Designing a nanobody against a phage DnaA-like protein

The target is a protein from Caudoviricetes, the tailed phages, annotated as containing a C-terminal domain of the chromosomal replication initiator DnaA. The site is largely helical and mixes charged, polar and hydrophobic side chains.

Target sequence: MNCQKLKNDFINMKDKTLKEVCDILRKYDMNWEISLSYFVAGLFGVDRADMLSKDRSKDIVYARWFYWYVLREVCKKDYETIAQEVSIDDAIFVTSSIYQGISNMQELISSNSFYRDKWMIVKSMVSLKKPA

Starting nanobody sequence: QVQLVESGGGSVQAGGSLRLSCAASGSNLNFLLTAWFRQAPGKGREGVAVIGVQPMYADAVKGRFTISQDNAKNTLYLQMNSLKPEDTAMYYCAAESFGSTSTGDGEYSFFDYWGQGTQVTVSS

Co-folded model of the target and the binder:
């Protein structure tokens, strides 16, 4: 898999429509785990680096919680593993923060169509990937 | 509990058309993620078309198959045009469980409810 090509295609994802994001992701036909942070940043129209940081802007925080939620539900990672994997450089997230963020996103998905629709898109794309 | 019953399968020659139906009871389909899957003999079950926010299709069927729902009849459809021998498979209707999480062990297992399947056979 070519990580540099993936990064280049996902530059400025916040300026792309949902259809454009989905078209780019289909183009790669890739392991979802490797591209998930780019995909989620694209779905929410946020900068991927901001999403992975400690940025406390509401839109960024909700995208970050959604990314963690996808890691939990699609990749089946436990909270400790997620905390270790998303803690990069100076951005350190402890297990309790991961649990709380995922719990908050579960509630948003249950009660708010904006988040529910994005989760349905993720499930739809996962369901259409070819068996490994 | 949601129950799903497929119908409309059969044998056709290549280039032909079929329309599959999936009648649902126990819940309203327009609140669920719904899909068609297929499984050819000796192969894994694969997603064909999904409808939730918008219809989405596997690359192999784009432009030939159309997924739709009739909310008044609580029925999911798959219109299959320009059929090819490689479309030969058992076709399954599937729906997510409302409020359920995926099982950790199931391949592509966001869908808890499955029909029994309907056979589609496309001859040369």
């Amino acid at each position: 898999m070519n990580c540099q090509k993936l990064k280049n295609d996902f530059i400025n994802m916040k300026d792309k429509t949902l259809k454009e994001v989905c078209d780019i992701l289909r183009k790669y036909d890739m392991n979802w785990e490797i591209s998930l942070s780019y995909f989620v940043a694209g779905l929410f129209g946020v900068d991927r680096a901001d999403m992975l940081s400690k940025d406390r802007s509401k839109d960024i925080v909700y995208a970050r919680w959604f990314y963690w939620y996808v890691l939990r539900e699609v990749c089946k990672k436990d909270y400790e593993t997620i905390a270790q994997e998303v803690s990069i450089d100076d951005a350190i997230f402890v297990t309790s923060s991961i649990y709380q963020g995922i719990s908050n996103m579960q509630e948003l998905i249950s009660s708010n169509s904006f988040y529910r629709d994005k989760w349905m898109i993720v499930k739809s794309m996962v369901s259409l990937k070819k068996p490994a | 509990q949601v129950q799903l019953v497929e119908s409309g399968g059969g044998s056709v020659q290549a280039g032909g058309s079929l329309r599959l139906s999936c009648a649902a009871s126990g819940s309203n389909l327009n609140f669920l993620l719904t899909a068609w899957f297929r499984q050819a003999p000796g192969k894994g079950r694969e997603g064909v078309a999904v409808i939730g926010v918008q219809p989405m299709y596997a690359d192999a069927v784009k432009g030939r198959f159309t997924i739709s729902q009739d909310n008044a009849k609580n029925t999911l459809y798959l219109q299959m045009n320009s059929l090819k021998p490689e479309d030969t498979a058992m076709y399954y209707c599937a729906a997510e469980s409302f409020g359920s999480t995926s099982t950790g062990d199931g391949e592509y297992s966001f869908f808890d409810y499955w029909g029994q399947g309907t056979q589609v056979t496309v001859s040369s």

Residues are numbered sequentially along each chain, not by an antibody scheme, and all mutations are in the binder. Every structure and every effect on binding described here comes from computation, not measurement. Each trial modifies the running best, initially the starting nanobody, and is compared with it.

Trial 1. What happens with L33I/Y108F, in CDR1 and CDR3? Prediction: a loss. Binder L33 originally rests against target M120 and K123, while binder Y108 only grazes target P131. The mutant cannot be placed reliably, so there are no new contacts to read. Isoleucine branches closer to the backbone than leucine and may fit poorly, but the effects of the two mutations cannot be separated.

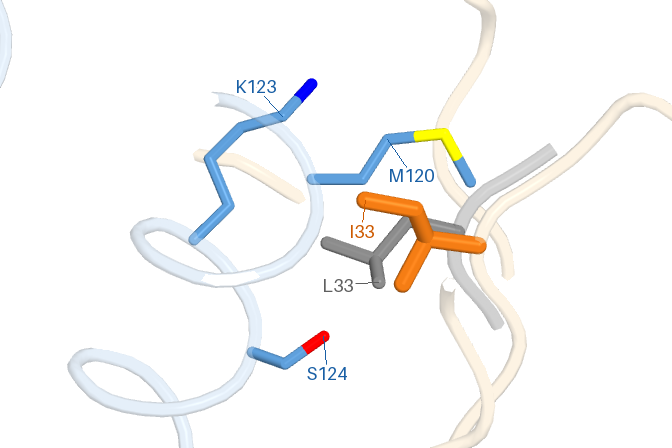
L33I near target M120, K123 and S124, with the old side chain in gray, the new one in orange and target residues in blue. Dashes in these pictures mark polar contacts in a single prediction; some don't hold up in repeat predictions, and the text doesn't count them.

Trial 2. How does F111I, in CDR3, compare with the starting design? Prediction: no real change. The binder's phenylalanine lies against target S127, whereas isoleucine finds no lasting partner. Binder F37 and Y108 now meet that serine, perhaps compensating, and binder F110 loses touch with target W119. The mutation is not kept.

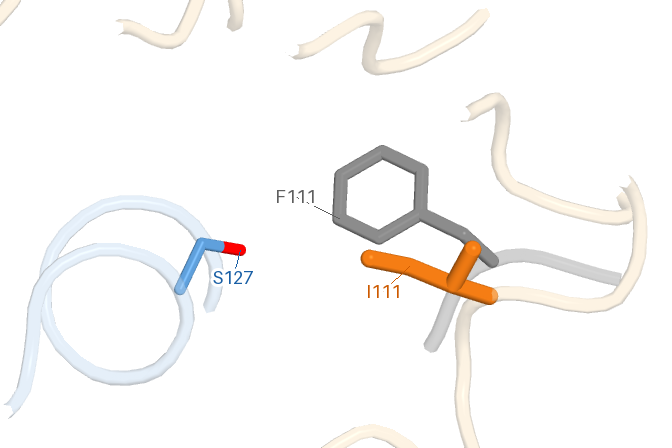
F111I beside target S127.

Trial 3. What does L33M do in CDR1? Prediction: the design holds level. Methionine covers target M120 and K123 just as leucine does. A flexible hydrophobic chain, unbranched near the backbone, seems an adequate substitute against the target's methionine and the carbon stem of its lysine. Leucine stays.

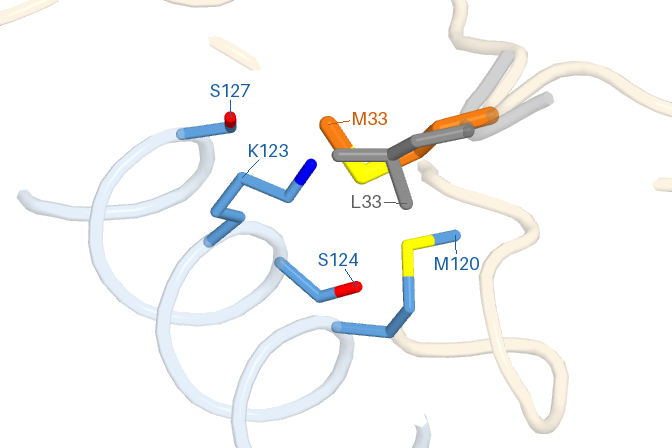
L33M with target M120, K123, S124 and S127.

Trial 4. How does CDR3 respond to E96W/S102Q/F110D? Prediction: a large loss. In the running best, binder E96 forms a salt bridge with target K123, binder S102 hydrogen bonds to target K76, and binder F110 covers target W119, K123 and V126. No dependable binding arrangement emerges for the mutant. Removing a charge pair and putting a carboxylate on a hydrophobic patch are both plausible causes, though neither is tested alone here.

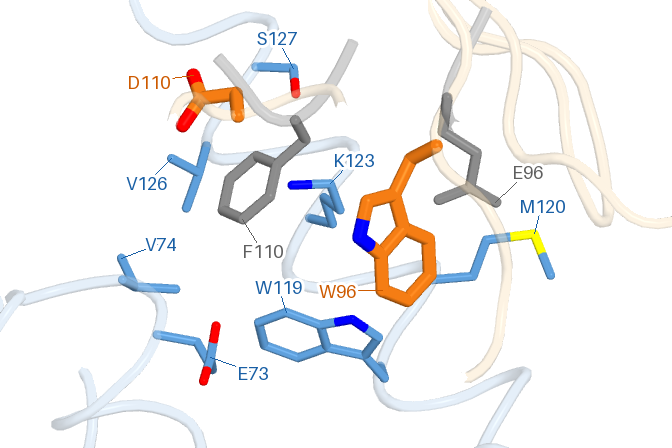
F110D and E96W with target E73, V74, W119, M120, K123, V126 and S127.

Trial 5. What follows from Y108S, which shrinks a CDR3 side chain? Prediction: neither gain nor loss. The tyrosine only brushes target P131, and serine makes no persistent contact. Elsewhere, a backbone hydrogen bond appears between binder T103 and target K76. The ring seems to contribute little in this design, and the running best is unchanged.

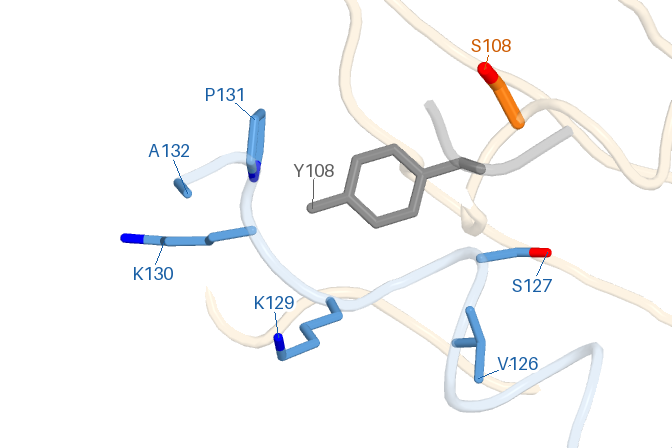
Y108S with target V126, S127 and K129 through A132.

Trial 6. Where does L32N, in CDR1, leave the design? Prediction: it comes out ahead. Leucine skims target M120, and asparagine skims both M120 and K123. A polar amide may suit this peripheral position better than a hydrophobic group with little to cover, but such faint contacts do not really explain the gain. L32N is carried forward in the new running best.

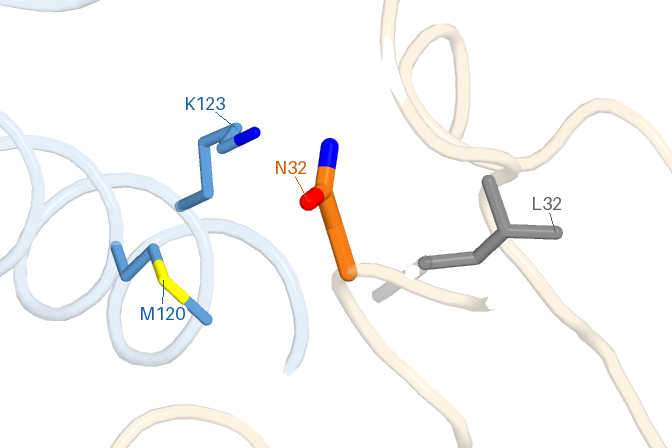
L32N near target M120 and K123.

Trial 7. What comes of N32D/Q54E/S109F, with a mutation in each CDR? Prediction: much the same result as the running best. Binder D32 settles against target M120, while binder E54 loses the glutamine's slight touch on target L18. Binder F109 spreads over target E73, V74 and K76, where serine only grazed K76, but binder F110 leaves target W119. The changes may offset one another, and none is kept.

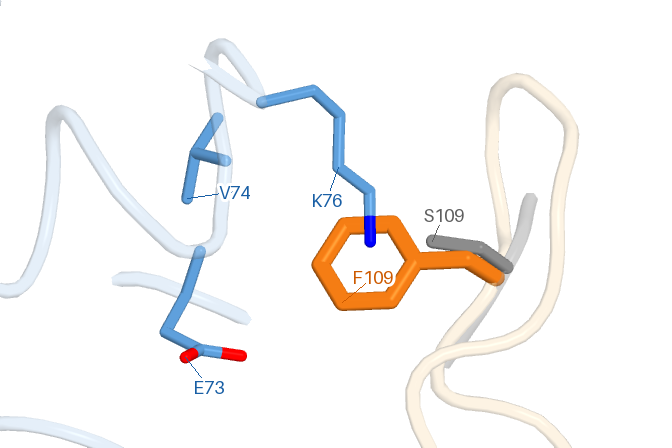
S109F with target E73, V74 and K76.

Trial 8. How does F98A/S109D, in CDR3, fare? Prediction: a tie. Neither phenylalanine nor alanine at binder position 98 holds a contact here. Binder D109 gives up the serine's glancing contact with target K76 and forms no salt bridge, so an acid near a lysine does not guarantee pairing. Binder M56 gains contact with target L18, and binder D59 with target R26, to no net benefit. Neither mutation is retained.

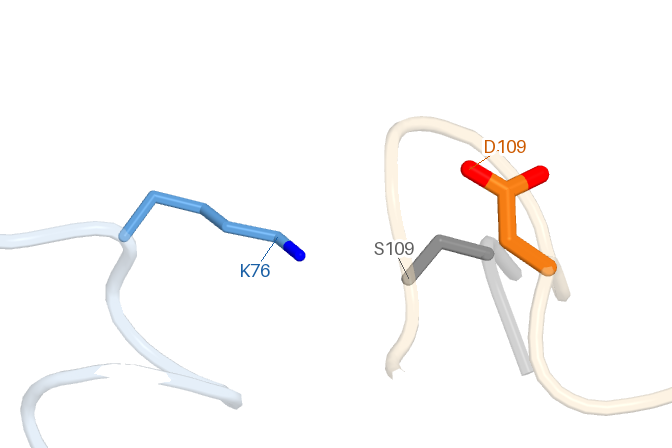
S109D near target K76.

Trial 9. What is the effect of Q54I, in CDR2? Prediction: no appreciable difference. Glutamine hardly reaches target L18, whereas isoleucine nestles against L18 and K19, and binder V53 adds contact with target M120. Hydrophobic bulk is chemically reasonable beside a leucine and a lysine stem, yet the added contact brings no computed advantage. Glutamine remains.

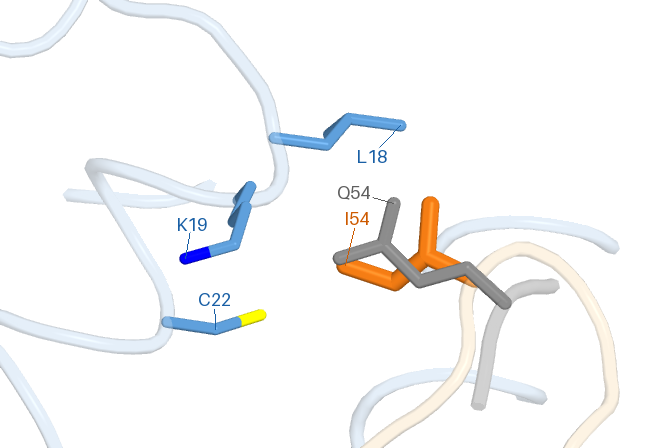
Q54I with target L18, K19 and C22.

Trial 10. What happens when S97G removes a CDR3 side chain? Prediction: the design stays on a par with the running best. Neither residue engages the target consistently, although binder D59 now leans on target R26. Glycine generally makes a loop more flexible, but any such freedom has no evident effect here. The mutation is set aside.

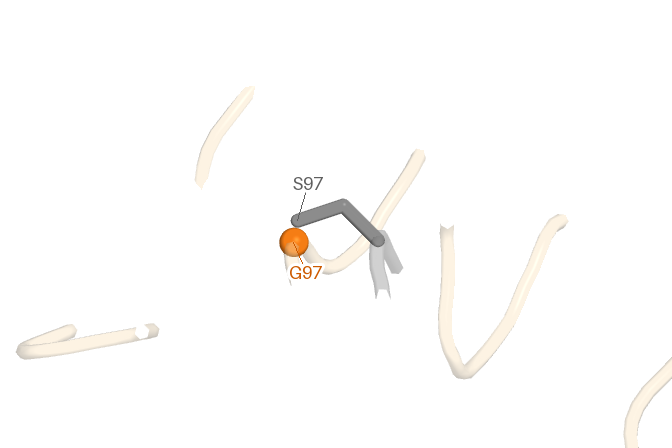
S97G, with no target residue close enough to be drawn.

Trial 11. How does Q54Y/F111Y, in CDR2 and CDR3, perform? Prediction: it outperforms the running best in silico. Binder Y54 lies against target K19, replacing the glutamine's faint contact with target L18. Binder Y111 keeps the ring contact with target S127 and adds a hydrogen bond to it, as suits a small polar partner. Binder Y57 gains a backbone hydrogen bond with target R26, while binder M56 slips off target L128. Either tyrosine, or both, could account for the gain, and both join L32N in the running best.

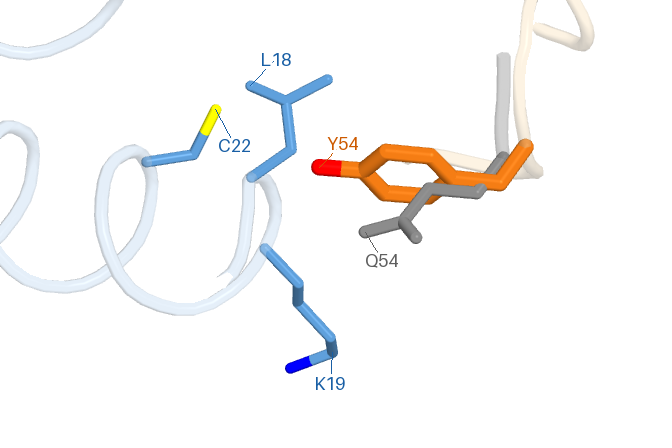
Q54Y with target L18, K19 and C22.

Trial 12. What does Y57M/E107P/F110Y, in CDR2 and CDR3, bring? Prediction: a gain. Binder M57 loses the backbone hydrogen bond with target R26 and only brushes target L128. Binder P107 sits against target V126 and S127, where glutamate merely grazed target P131. Binder Y110 keeps target K123 and V126 but releases W119. Binder N32, L33 and V53 all gain contact with target M120, and binder Y108 leaves target S127. Proline may stiffen the loop while offering a nonpolar face to the valine, though its share is not isolated. All three mutations are carried forward.

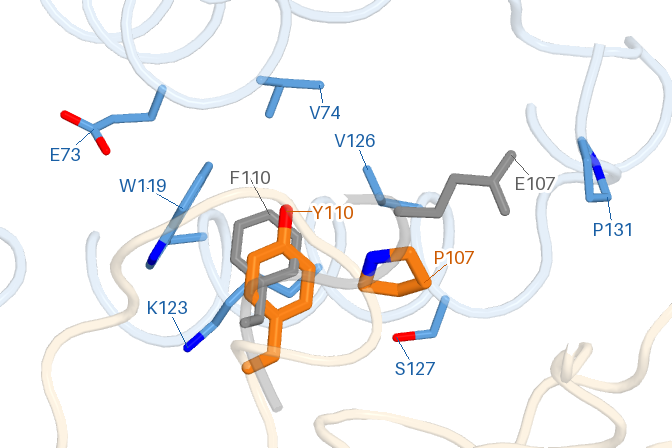
F110Y and E107P with target E73, V74, W119, K123, V126, S127 and P131.

Trial 13. What does E96Y do on its own in CDR3? Prediction: the design falls far behind. The glutamate's salt bridge with target K123 gives way to ring contacts with M120 and K123, and the nanobody shifts on the target. Binder V53 loses target M120, and binder G104 loses its backbone hydrogen bond with target K76. Together with trial 4, this suggests that aromatic bulk cannot stand in for the charge pair. Glutamate stays.

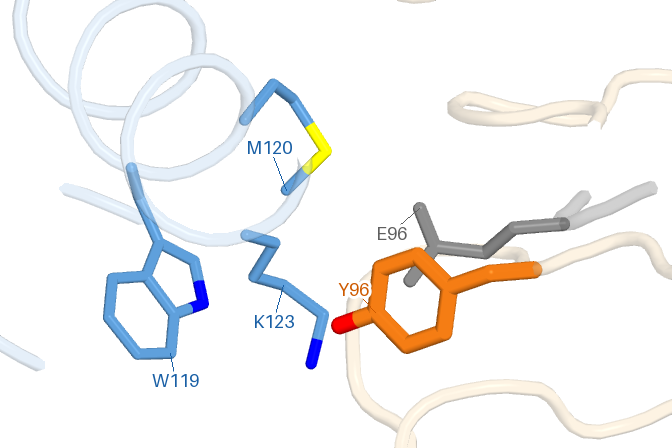
E96Y with target W119, M120 and K123.

Trial 14. How does the interface take V50F, in CDR2? Prediction: the mutant underperforms badly in silico. Valine fits against target S124 and L128, but with phenylalanine the model settles on no trustworthy placement. Both side chains are hydrophobic, so size or shape is the likely problem: the ring may need more room than this helix face allows. Valine is retained.

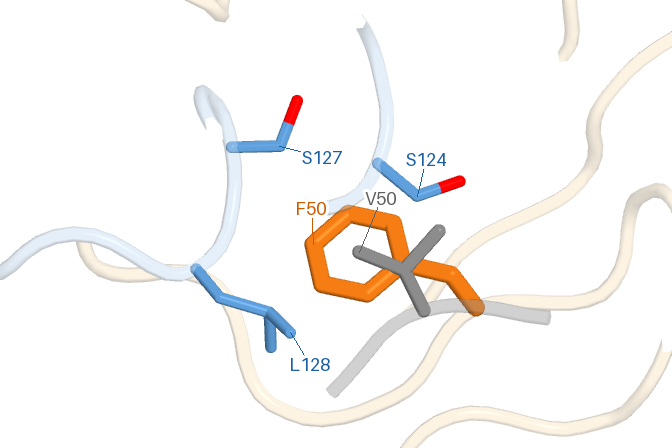
V50F with target S124, S127 and L128.

Trial 15. What results from S102Y, in CDR3? Prediction: an even outcome. In the current running best, binder S102 hydrogen bonds to target K123. Tyrosine instead hydrogen bonds to target K76 and rests along it. Trading one lysine partner for another appears to be a fair exchange, and serine stays in place.

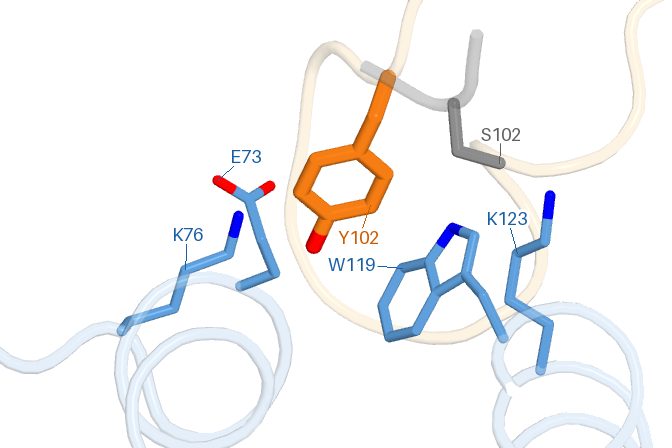
S102Y with target E73, K76, W119 and K123.

Trial 16. Where does L33V/M56D, in CDR1 and CDR2, land? Prediction: far behind. Binder V33 keeps target M120 but no longer reaches K123. Binder M56 covers target S124, M125 and L128 in the running best, whereas aspartate keeps only L128 and forms a salt bridge with target R26. That bridge apparently cannot repay the lost nonpolar contact. Valine branches near the backbone like the isoleucine of trial 1, but both come with another mutation, so the blame is uncertain. Neither mutation is kept.

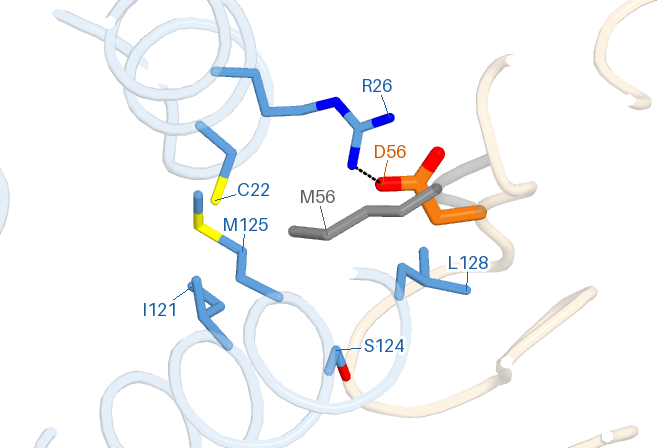
M56D with target C22, R26, I121, S124, M125 and L128.

Trial 17. What changes with Y54W/F98Y, in CDR2 and CDR3? Prediction: essentially nothing in overall standing. Binder Y54 by now touches target L18 and K19, and tryptophan extends that reach to C22 and I121. Binder F98 now lies against target R116, and tyrosine adds a hydrogen bond to it. Both larger rings are accommodated, but the contacts do not explain why no benefit follows. The running best stands.

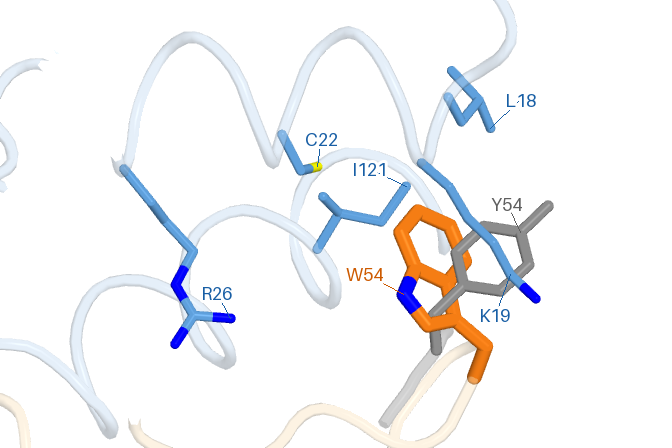
Y54W with target L18, K19, C22, R26 and I121.

Trial 18. How does V53T/D105G, in CDR2 and CDR3, turn out? Prediction: it comes out behind. Binder V53 contacts target D117, M120 and I121, whereas threonine keeps I121, hydrogen bonds to the D117 backbone and loses M120. Binder D105 forms a salt bridge with target K76, which glycine scarcely touches. The lost hydrophobic contact, the lost charge pair or both may be responsible, and neither mutation is adopted.

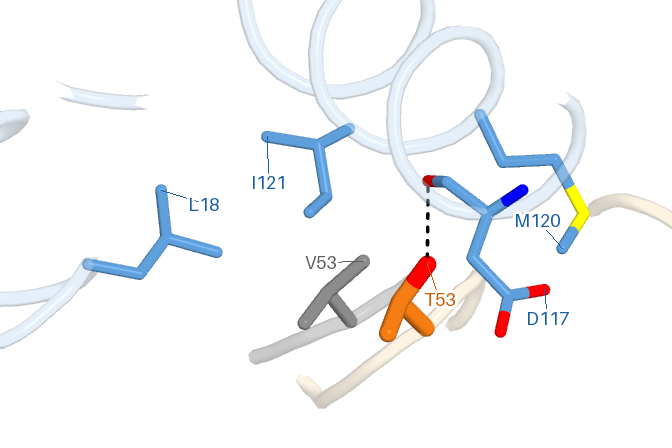
V53T with target L18, D117, M120 and I121.

The overall best is the design from trial 12, which carries L32N/Q54Y/Y57M/E107P/F110Y/F111Y. It comes out far ahead of the starting nanobody in the prediction, with moderate confidence in its modelled interface.

Final nanobody sequence: QVQLVESGGGSVQAGGSLRLSCAASGSNLNFNLTAWFRQAPGKGREGVAVIGVYPMMADAVKGRFTISQDNAKNTLYLQMNSLKPEDTAMYYCAAESFGSTSTGDGPYSYYDYWGQGTQVTVSS

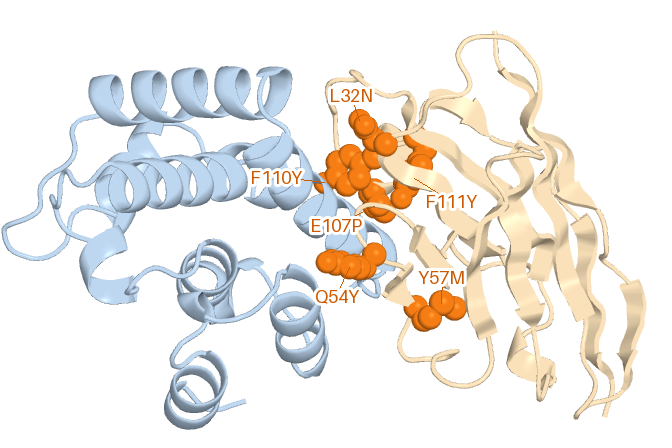
The whole final complex, with the target in pale blue, the binder in pale orange and the side chains that differ from the start as orange spheres.

What does this target want from a binder? The predictions favor nonpolar coverage of the target helix from D117 to L128, supported by acids paired with target lysines. The clearest evidence, from single mutations, is for glutamate at binder position 96, facing target K123, and a compact valine at binder position 50, facing target S124 and L128. Combined mutations point less firmly to hydrophobic side chains at binder positions 33 (leucine or methionine), 53 and 56, and to binder D105 opposite target K76.

Around this core, the predictions favor binder N32 and, as members of successful combinations, binder Y54 against target L18 and K19, binder P107 and Y110 over target V126, and binder Y111 hydrogen bonded to target S127. Binder positions 97, 102 and 108 tolerate at least some substitution. The models argue against large rings at binder positions 50 and 96 and, more tentatively, against early branching at 33 or polar replacements at 53 and 56. They also caution against treating an extra contact as a predicted gain, since several designs touch more of the target and fare no better.